The binder covers a largely helical, hydrophobic surface of Altered inheritance of mitochondria protein 19 from Mucorales, with aromatic side chains exposed across it and polar groups at its edges. The starting design is an 85-residue minibinder that lays three helices against this surface. All structures and outcomes here are computed, not measured.

Target sequence (possibly one domain of the protein): MTDNLFERIDKQSESPYPVWALSAFNLATVPASFRNAPGLPHPIVSIAFSAIFAGAGYVVNTGDSDNGSGIATAWGLSWAFLHAKKAILSRKPLPLALLGAVTVNTYIYGKKTLKVNGYL

Starting binder: DIYYEIAIIIIKRALEKAEKADGDSPATIFTARSLKIALKVLKEAKEEGEEEEEEVAPALAPVVAALLELFERRREEREREEEEN

Folding the sequences together gives this model.
Amino acid sequence: MTDNLFERIDKQSESPYPVWALSAFNLATVPASFRNAPGLPHPIVSIAFSAIFAGAGYVVNTGDSDNGSGIATAWGLSWAFLHAKKAILSRKPLPLALLGAVTVNTYIYGKKTLKVNGYL
Amino acid sequence: DIYYEIAIIIIKRALEKAEKADGDSPATIFTARSLKIALKVLKEAKEEGEEEEEEVAPALAPVVAALLELFERRREEREREEEEN
């Protein structure tokens, strides 16, 4: 049933684990970025985004999922605005996987953010 | 342009909610700080076209600093609770 799927997505937005997984993924791409792999952000940027996503997850974990979802959404949108074109043009699996992970995370937490702010 | 407009609206609304909340919470302070910086980053990227990452990287440092402040305040809260028990 679609209701169960939407309920699972809503429950995920109250959990820090999706955004912490994204943070770990960002951090894991840093060595590849140092080797100038195409389509990845600069290593300093990847480290900063990893820290930001970890902080968003911490906020969610303390029970303040409204604010944590907002942070995750804001920086997911920013990541995509800065890096989506080069990730897609690279046609490499690592940057595309990272973009996909950012997109999924932004959808999960963005849905919560829109609901909290009265758009849904 | 549509993506930028939608992103700005969402971020501004989340920031407004965070600023309305109790400002004493470390999580609320981090939220407000990070959202303000996210707006600045998007504005700079839009105005300069495809923003160079090197120009954006310094803007990310204050968010990391705000995160460190959040962890320090959380540690102080735990110590205070332990003293009371």

Substitutions always refer to the binder, and each variant is compared with the template, the best design up to that point.

## Variant 1: K46D/A59L

Lys46, on helix 2, rests against the target's Phe81, while Ala59, on helix 3, has no consistent target contact. The variant ranks higher and becomes the template. Asp46 still meets Phe81 and Leu59 finds no steady partner, so the contacts leave the gain unexplained.

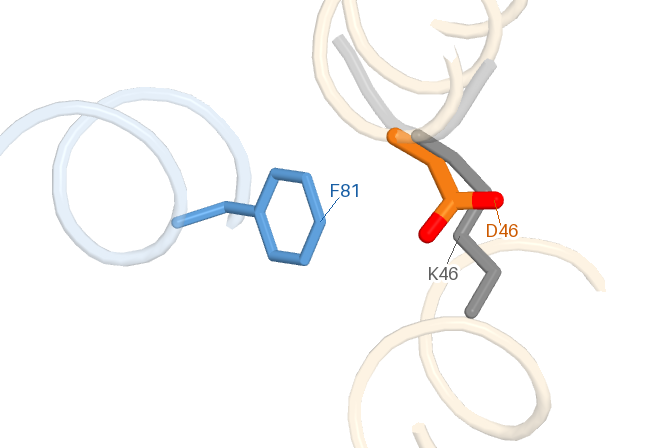
K46D beside the target's Phe81, with the old side chain gray, the new one orange and target residues blue. In every panel, a dashed line is a polar contact in that particular model; a bond that most other predictions lack is treated as absent in the text.

## Variant 2: A27F/V41Y

On helix 2, Ala27 touches the target's Val59 and Val41 its Trp75. Computed binding is essentially unchanged, and the template stays. Phe27 adds the target's Tyr58 and Thr62, and Tyr41 adds Phe49, Ser78 and Leu82. There is apparently room for both rings, but the extra contact brings no net benefit.

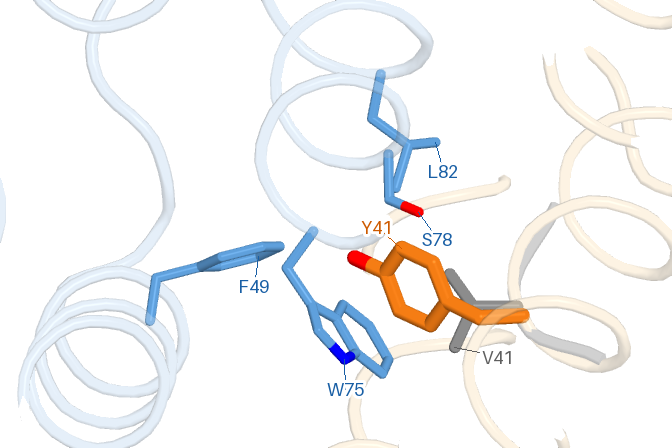
V41Y with the target's Phe49, Trp75, Ser78 and Leu82.

## Variant 3: K17F/L70H

Lys17, on helix 1, lies against the target's Asp66 and Val116; Leu70, on helix 3, against its Tyr58. The variant is expected to be a much weaker binder, and the model cannot place it reliably. Removing a positive charge beside Asp66 could be costly, as could putting a polar ring against Tyr58.

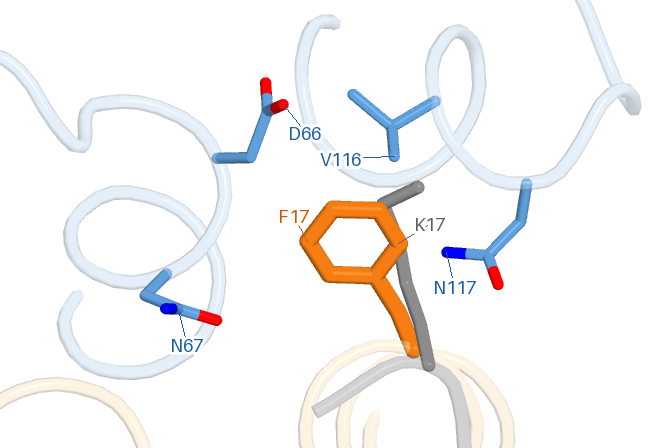
K17F with the target's Asp66, Asn67, Val116 and Asn117.

## Variant 4: K20G/K43E

Neither Lys20, on helix 1, nor Lys43, on helix 2, keeps in contact with the target. The prediction comes out about level, leaving the template in place. The new residues also stay clear, which probably explains why losing a side chain and reversing a charge matter so little.

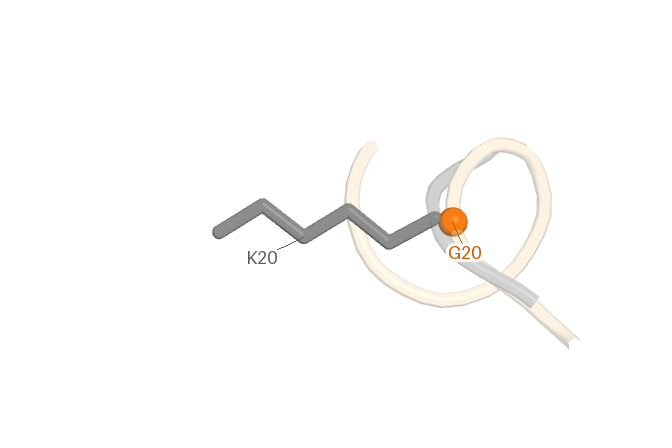
K20G, with no target residue near enough to draw.

## Variant 5: A7Q/A18I

On helix 1, Ala7 sits against the target's Leu77 and Ala18 grazes its Asn67. Computed binding drops sharply, and no dependable complex emerges. Both substitutions enlarge an alanine facing the target, so either may hold the helix off the surface.

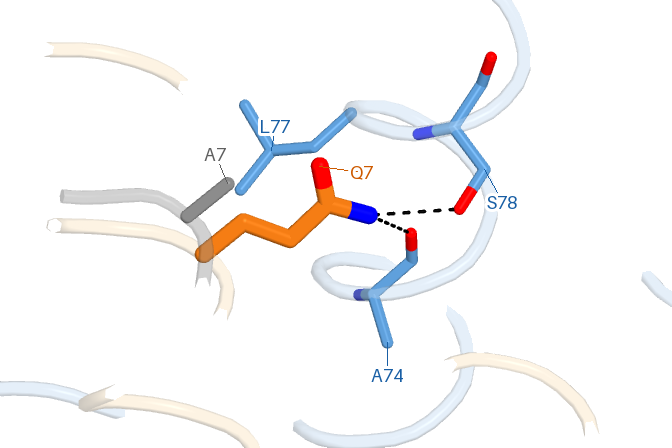
A7Q with the target's Ala74, Leu77 and Ser78.

## Variant 6: A38G/E53G

Ala38, on helix 2, touches the target's Trp75. Glu53, on helix 3, contacts the target's Pro41, His42 and Val45, hydrogen-bonds to the His42 backbone and to His83, and forms a salt bridge with Lys86. The variant ranks far lower, with its position on the target uncertain. Glycine cannot supply that polar network, and it may also loosen both helices.

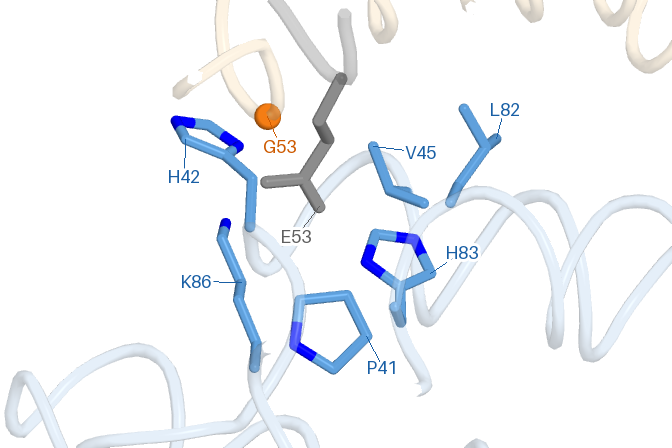
E53G with the target's Pro41, His42, Val45, His83 and Lys86.

## Variant 7: I11R/R13L

On helix 1, Ile11 covers the target's Ala74, while Arg13 lies along its Asn117 and Tyr119 and hydrogen-bonds to the Asn117 backbone. This pair comes out far behind in the prediction, without a trustworthy binding mode. A charge on a hydrophobic patch and a leucine at a polar edge are both plausible mismatches.

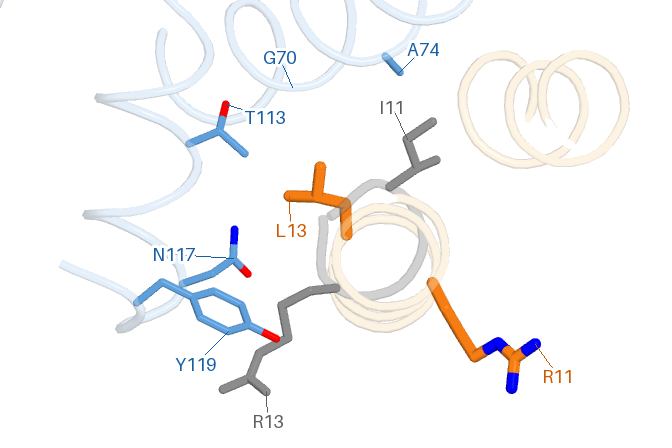
I11R/R13L with the target's Ala74, Thr113, Asn117 and Tyr119.

## Variant 8: Y3T/L70V

Tyr3, on helix 1, packs against the target's Leu77 and Phe81 and hydrogen-bonds to the Leu77 backbone; Leu70 meets the target's Tyr58. Computed binding goes down. Val70 still reaches Tyr58, but Thr3 only brushes Phe81 and loses the hydrogen bond. The missing tyrosine is the likelier cause, though it is not tested alone.

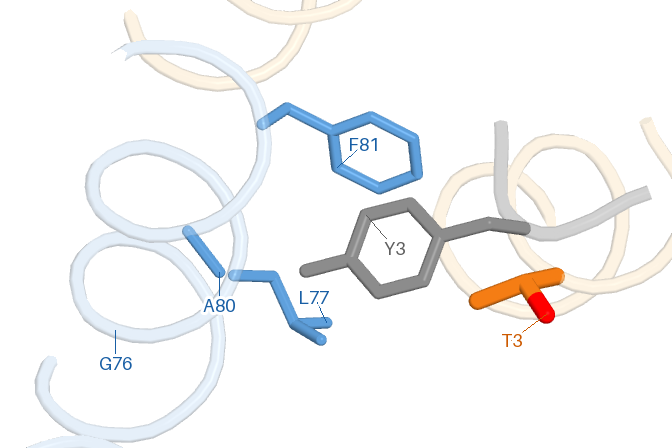
Y3T with the target's Leu77, Ala80 and Phe81.

## Variant 9: R13Y/A14Y/L42Y

Arg13 contacts the target's Asn117 and Tyr119, and Ala14 skims its Thr113 and Asn117. Leu42, on helix 2, lies against the target's Ser78 and Phe81. The variant ranks much lower and yields no convincing complex. Three tyrosines may be too bulky for these sites, and position 13 again loses its charge.

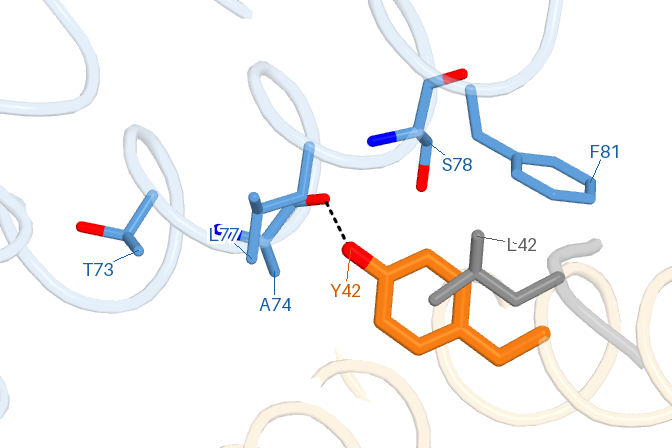
L42Y with the target's Ala74, Leu77, Ser78 and Phe81.

## Variant 10: A18F/F71M

Ala18 lightly touches the target's Asn67, and Phe71, on helix 3, packs against its Tyr58. A far weaker binder is predicted, with no reliable placement. As in variant 5, position 18 grows, which suggests crowding, although losing the aromatic partner of Tyr58 could also contribute.

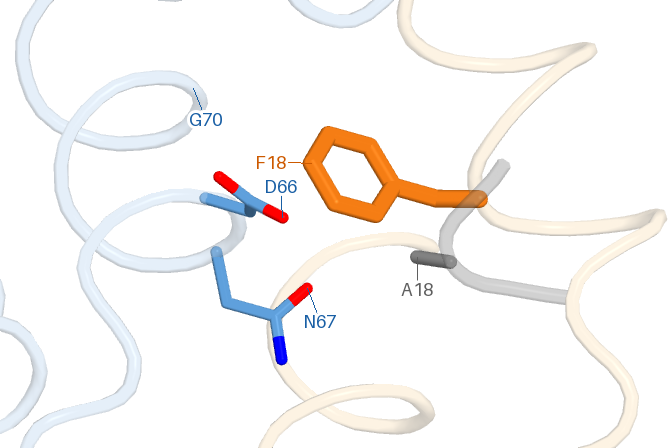
A18F with the target's Asp66, Asn67 and Gly70.

## Variant 11: T31N/S34N

On helix 2, Thr31 touches the target's Asn67 and Ile71, and the backbone of Ser34 hydrogen-bonds to its Trp75. Computed binding falls steeply, and the arrangement of the complex is unresolved. Two amides may be hard to bury near Ile71 and Trp75 without suitable hydrogen-bond partners.

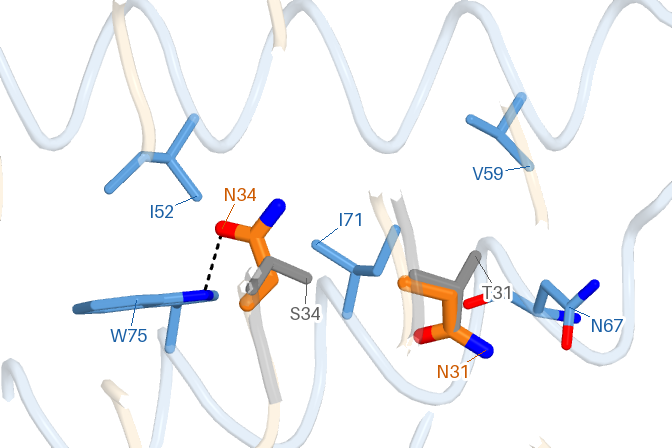
T31N/S34N with the target's Asn67, Ile71 and Trp75.

## Variant 12: Y4A/A27N

Tyr4, on helix 1, leans on the target's Phe81, and Ala27 on its Val59. The variant comes out ahead in the prediction and replaces the template. Ala4 still touches Phe81, while Asn27 keeps Val59 and gains hydrogen bonds to the target's Thr62 and Asp64. This edge may reward polar pairing more than the bulk offered by Phe27, though Y4A could share the credit. The binder's Ser34 now bonds to Trp75 through its side chain.

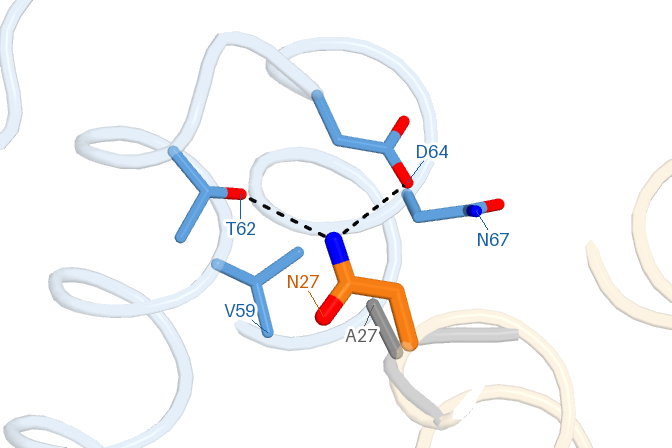
A27N with the target's Val59, Thr62, Asp64 and Asn67.

## Variant 13: I37L/D46V

On helix 2, Ile37 packs against the target's Trp75 and Asp46 against its Phe81. The variant ranks lower. Val46 keeps its contact, but Leu37 hardly reaches Trp75, and the binder's Glu53 loses its hydrogen bond to the target's His83. Isoleucine's shape may suit the indole better, although D46V also removes a residue introduced with an earlier gain.

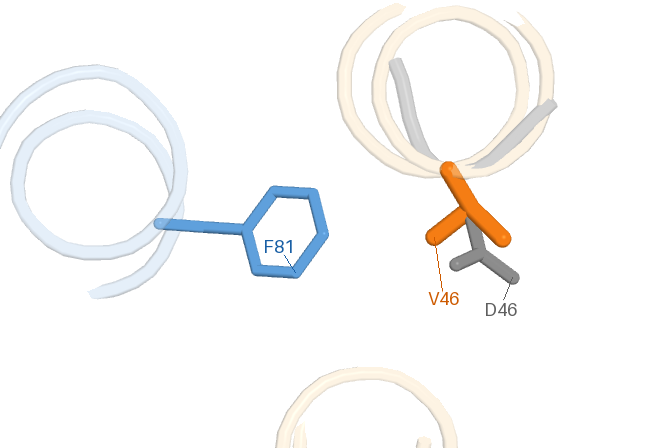
D46V beside the target's Phe81.

## Variant 14: D1W/A14S

Asp1, at the binder's N-terminus, now touches the target's Phe81, and Ala14 sits just within reach of its Thr113 and Asn117. The variant is expected to bind much more weakly. Yet Trp1 packs against Phe81 and Ser14 gains a hydrogen bond to Asn117, so the contacts do not account for a loss this large.

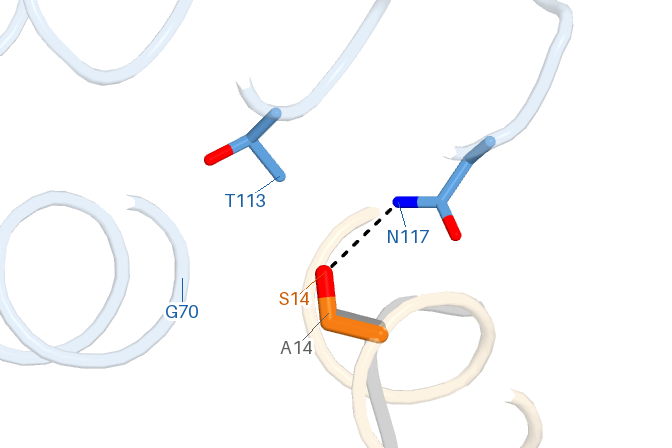
A14S with the target's Gly70, Thr113 and Asn117.

## Variant 15: R13K/K17R

In the current template, Arg13 lies along the target's Asn117 and Tyr119, and Lys17 touches its Val116. Computed binding goes up, making this the new template. Lys13 retains both contacts, while Arg17 keeps Val116 and forms a salt bridge with the target's Asp66. Both positions stay positive, and arginine's longer reach to the carboxylate is a plausible source of the gain.

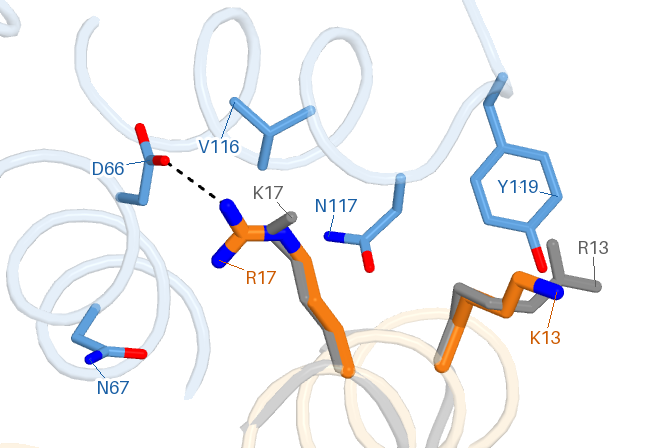
R13K/K17R with the target's Asp66, Val116, Asn117 and Tyr119.

## Variant 16: S34Q/I37T/R74K

Ser34 hydrogen-bonds to the target's Trp75 and Ile37 packs against it; Arg74, on helix 3, rests on the target's Tyr58. The prediction puts this variant far behind. All three keep those partners, and Gln34 adds Ile71, but the binder's Asn27 loses the target's Val59 and Asp64. A larger residue at 34 may shift helix 2, and threonine offers Trp75 less hydrophobic surface.

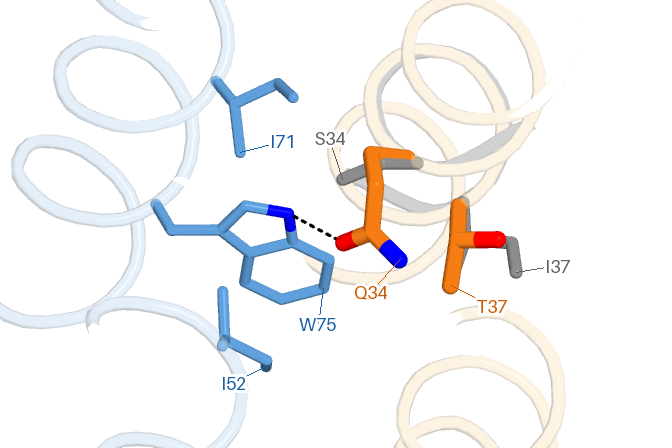
S34Q/I37T with the target's Ile52, Ile71 and Trp75.

## Variant 17: D1S/T28V/R74K

Asp1 touches the target's Phe81, Thr28 on helix 2 grazes its Asn67, and Arg74 lies against its Tyr58. The variant is expected to be a stronger binder and is kept. Ser1 makes only glancing contact, and Val28 and Lys74 behave like their predecessors, so no new interaction explains the gain. With R74K tolerated here, the loss in variant 16 more likely comes from positions 34 and 37.

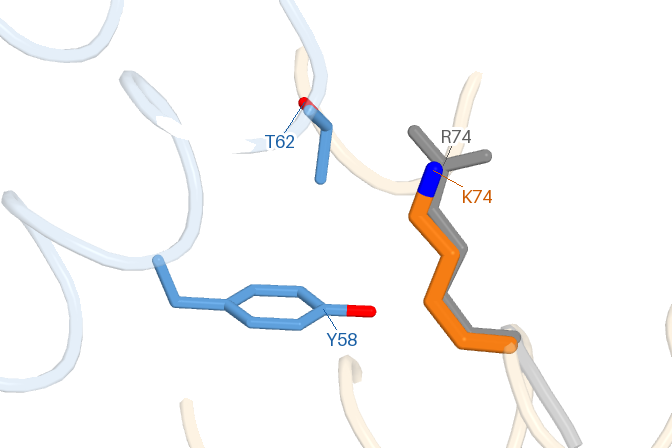
R74K with the target's Tyr58 and Thr62.

## What the target wants

Variant 17 is the best design overall, ranking far above the start with a confidently predicted interface. It carries D1S/Y4A/R13K/K17R/A27N/T28V/K46D/A59L/R74K.

Final binder: SIYAEIAIIIIKKALERAEKADGDSPNVIFTARSLKIALKVLKEADEEGEEEEEEVAPLLAPVVAALLELFERKREEREREEEEN

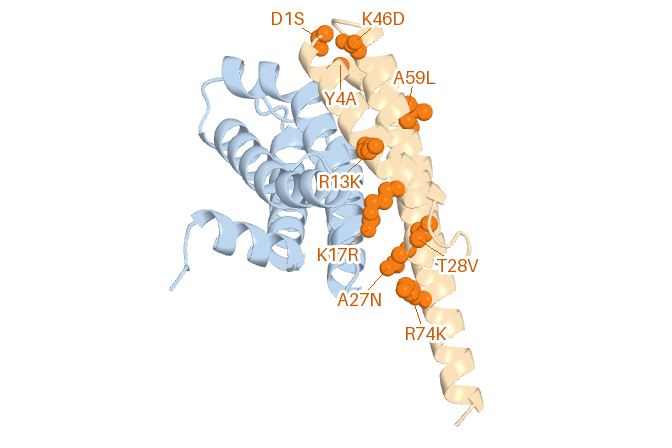
The final complex, with the target pale blue, the binder pale orange and side chains that differ from the start as orange spheres.

Since substitutions always come in groups, preferences at single positions are inferences. The predictions favor a close hydrophobic fit around the target's Trp75, supplied by the binder's Ile37, Ala38, Val41, Leu60 and Val63, with a small hydrogen-bonding serine at 34. The target's Leu77 and Phe81 are covered by Tyr3, Ala7 and Leu42, and its Tyr58 by Leu70, Phe71 and the long side chain at 74.

At the edges, the predictions favor matched polar groups on the binder: a positive residue at 13, arginine at 17 for the target's Asp66, asparagine at 27 for its Thr62 and Asp64, and glutamate at 53 for its His42, His83 and Lys86.

They argue against enlarging the binder's alanines at 7, 14 and 18, placing amides at 31 and 34, putting a charge at 11, replacing Ile37, or trimming Tyr3 and Glu53. Extra aromatic contact, as tried at 27 and 41, brings no predicted gain.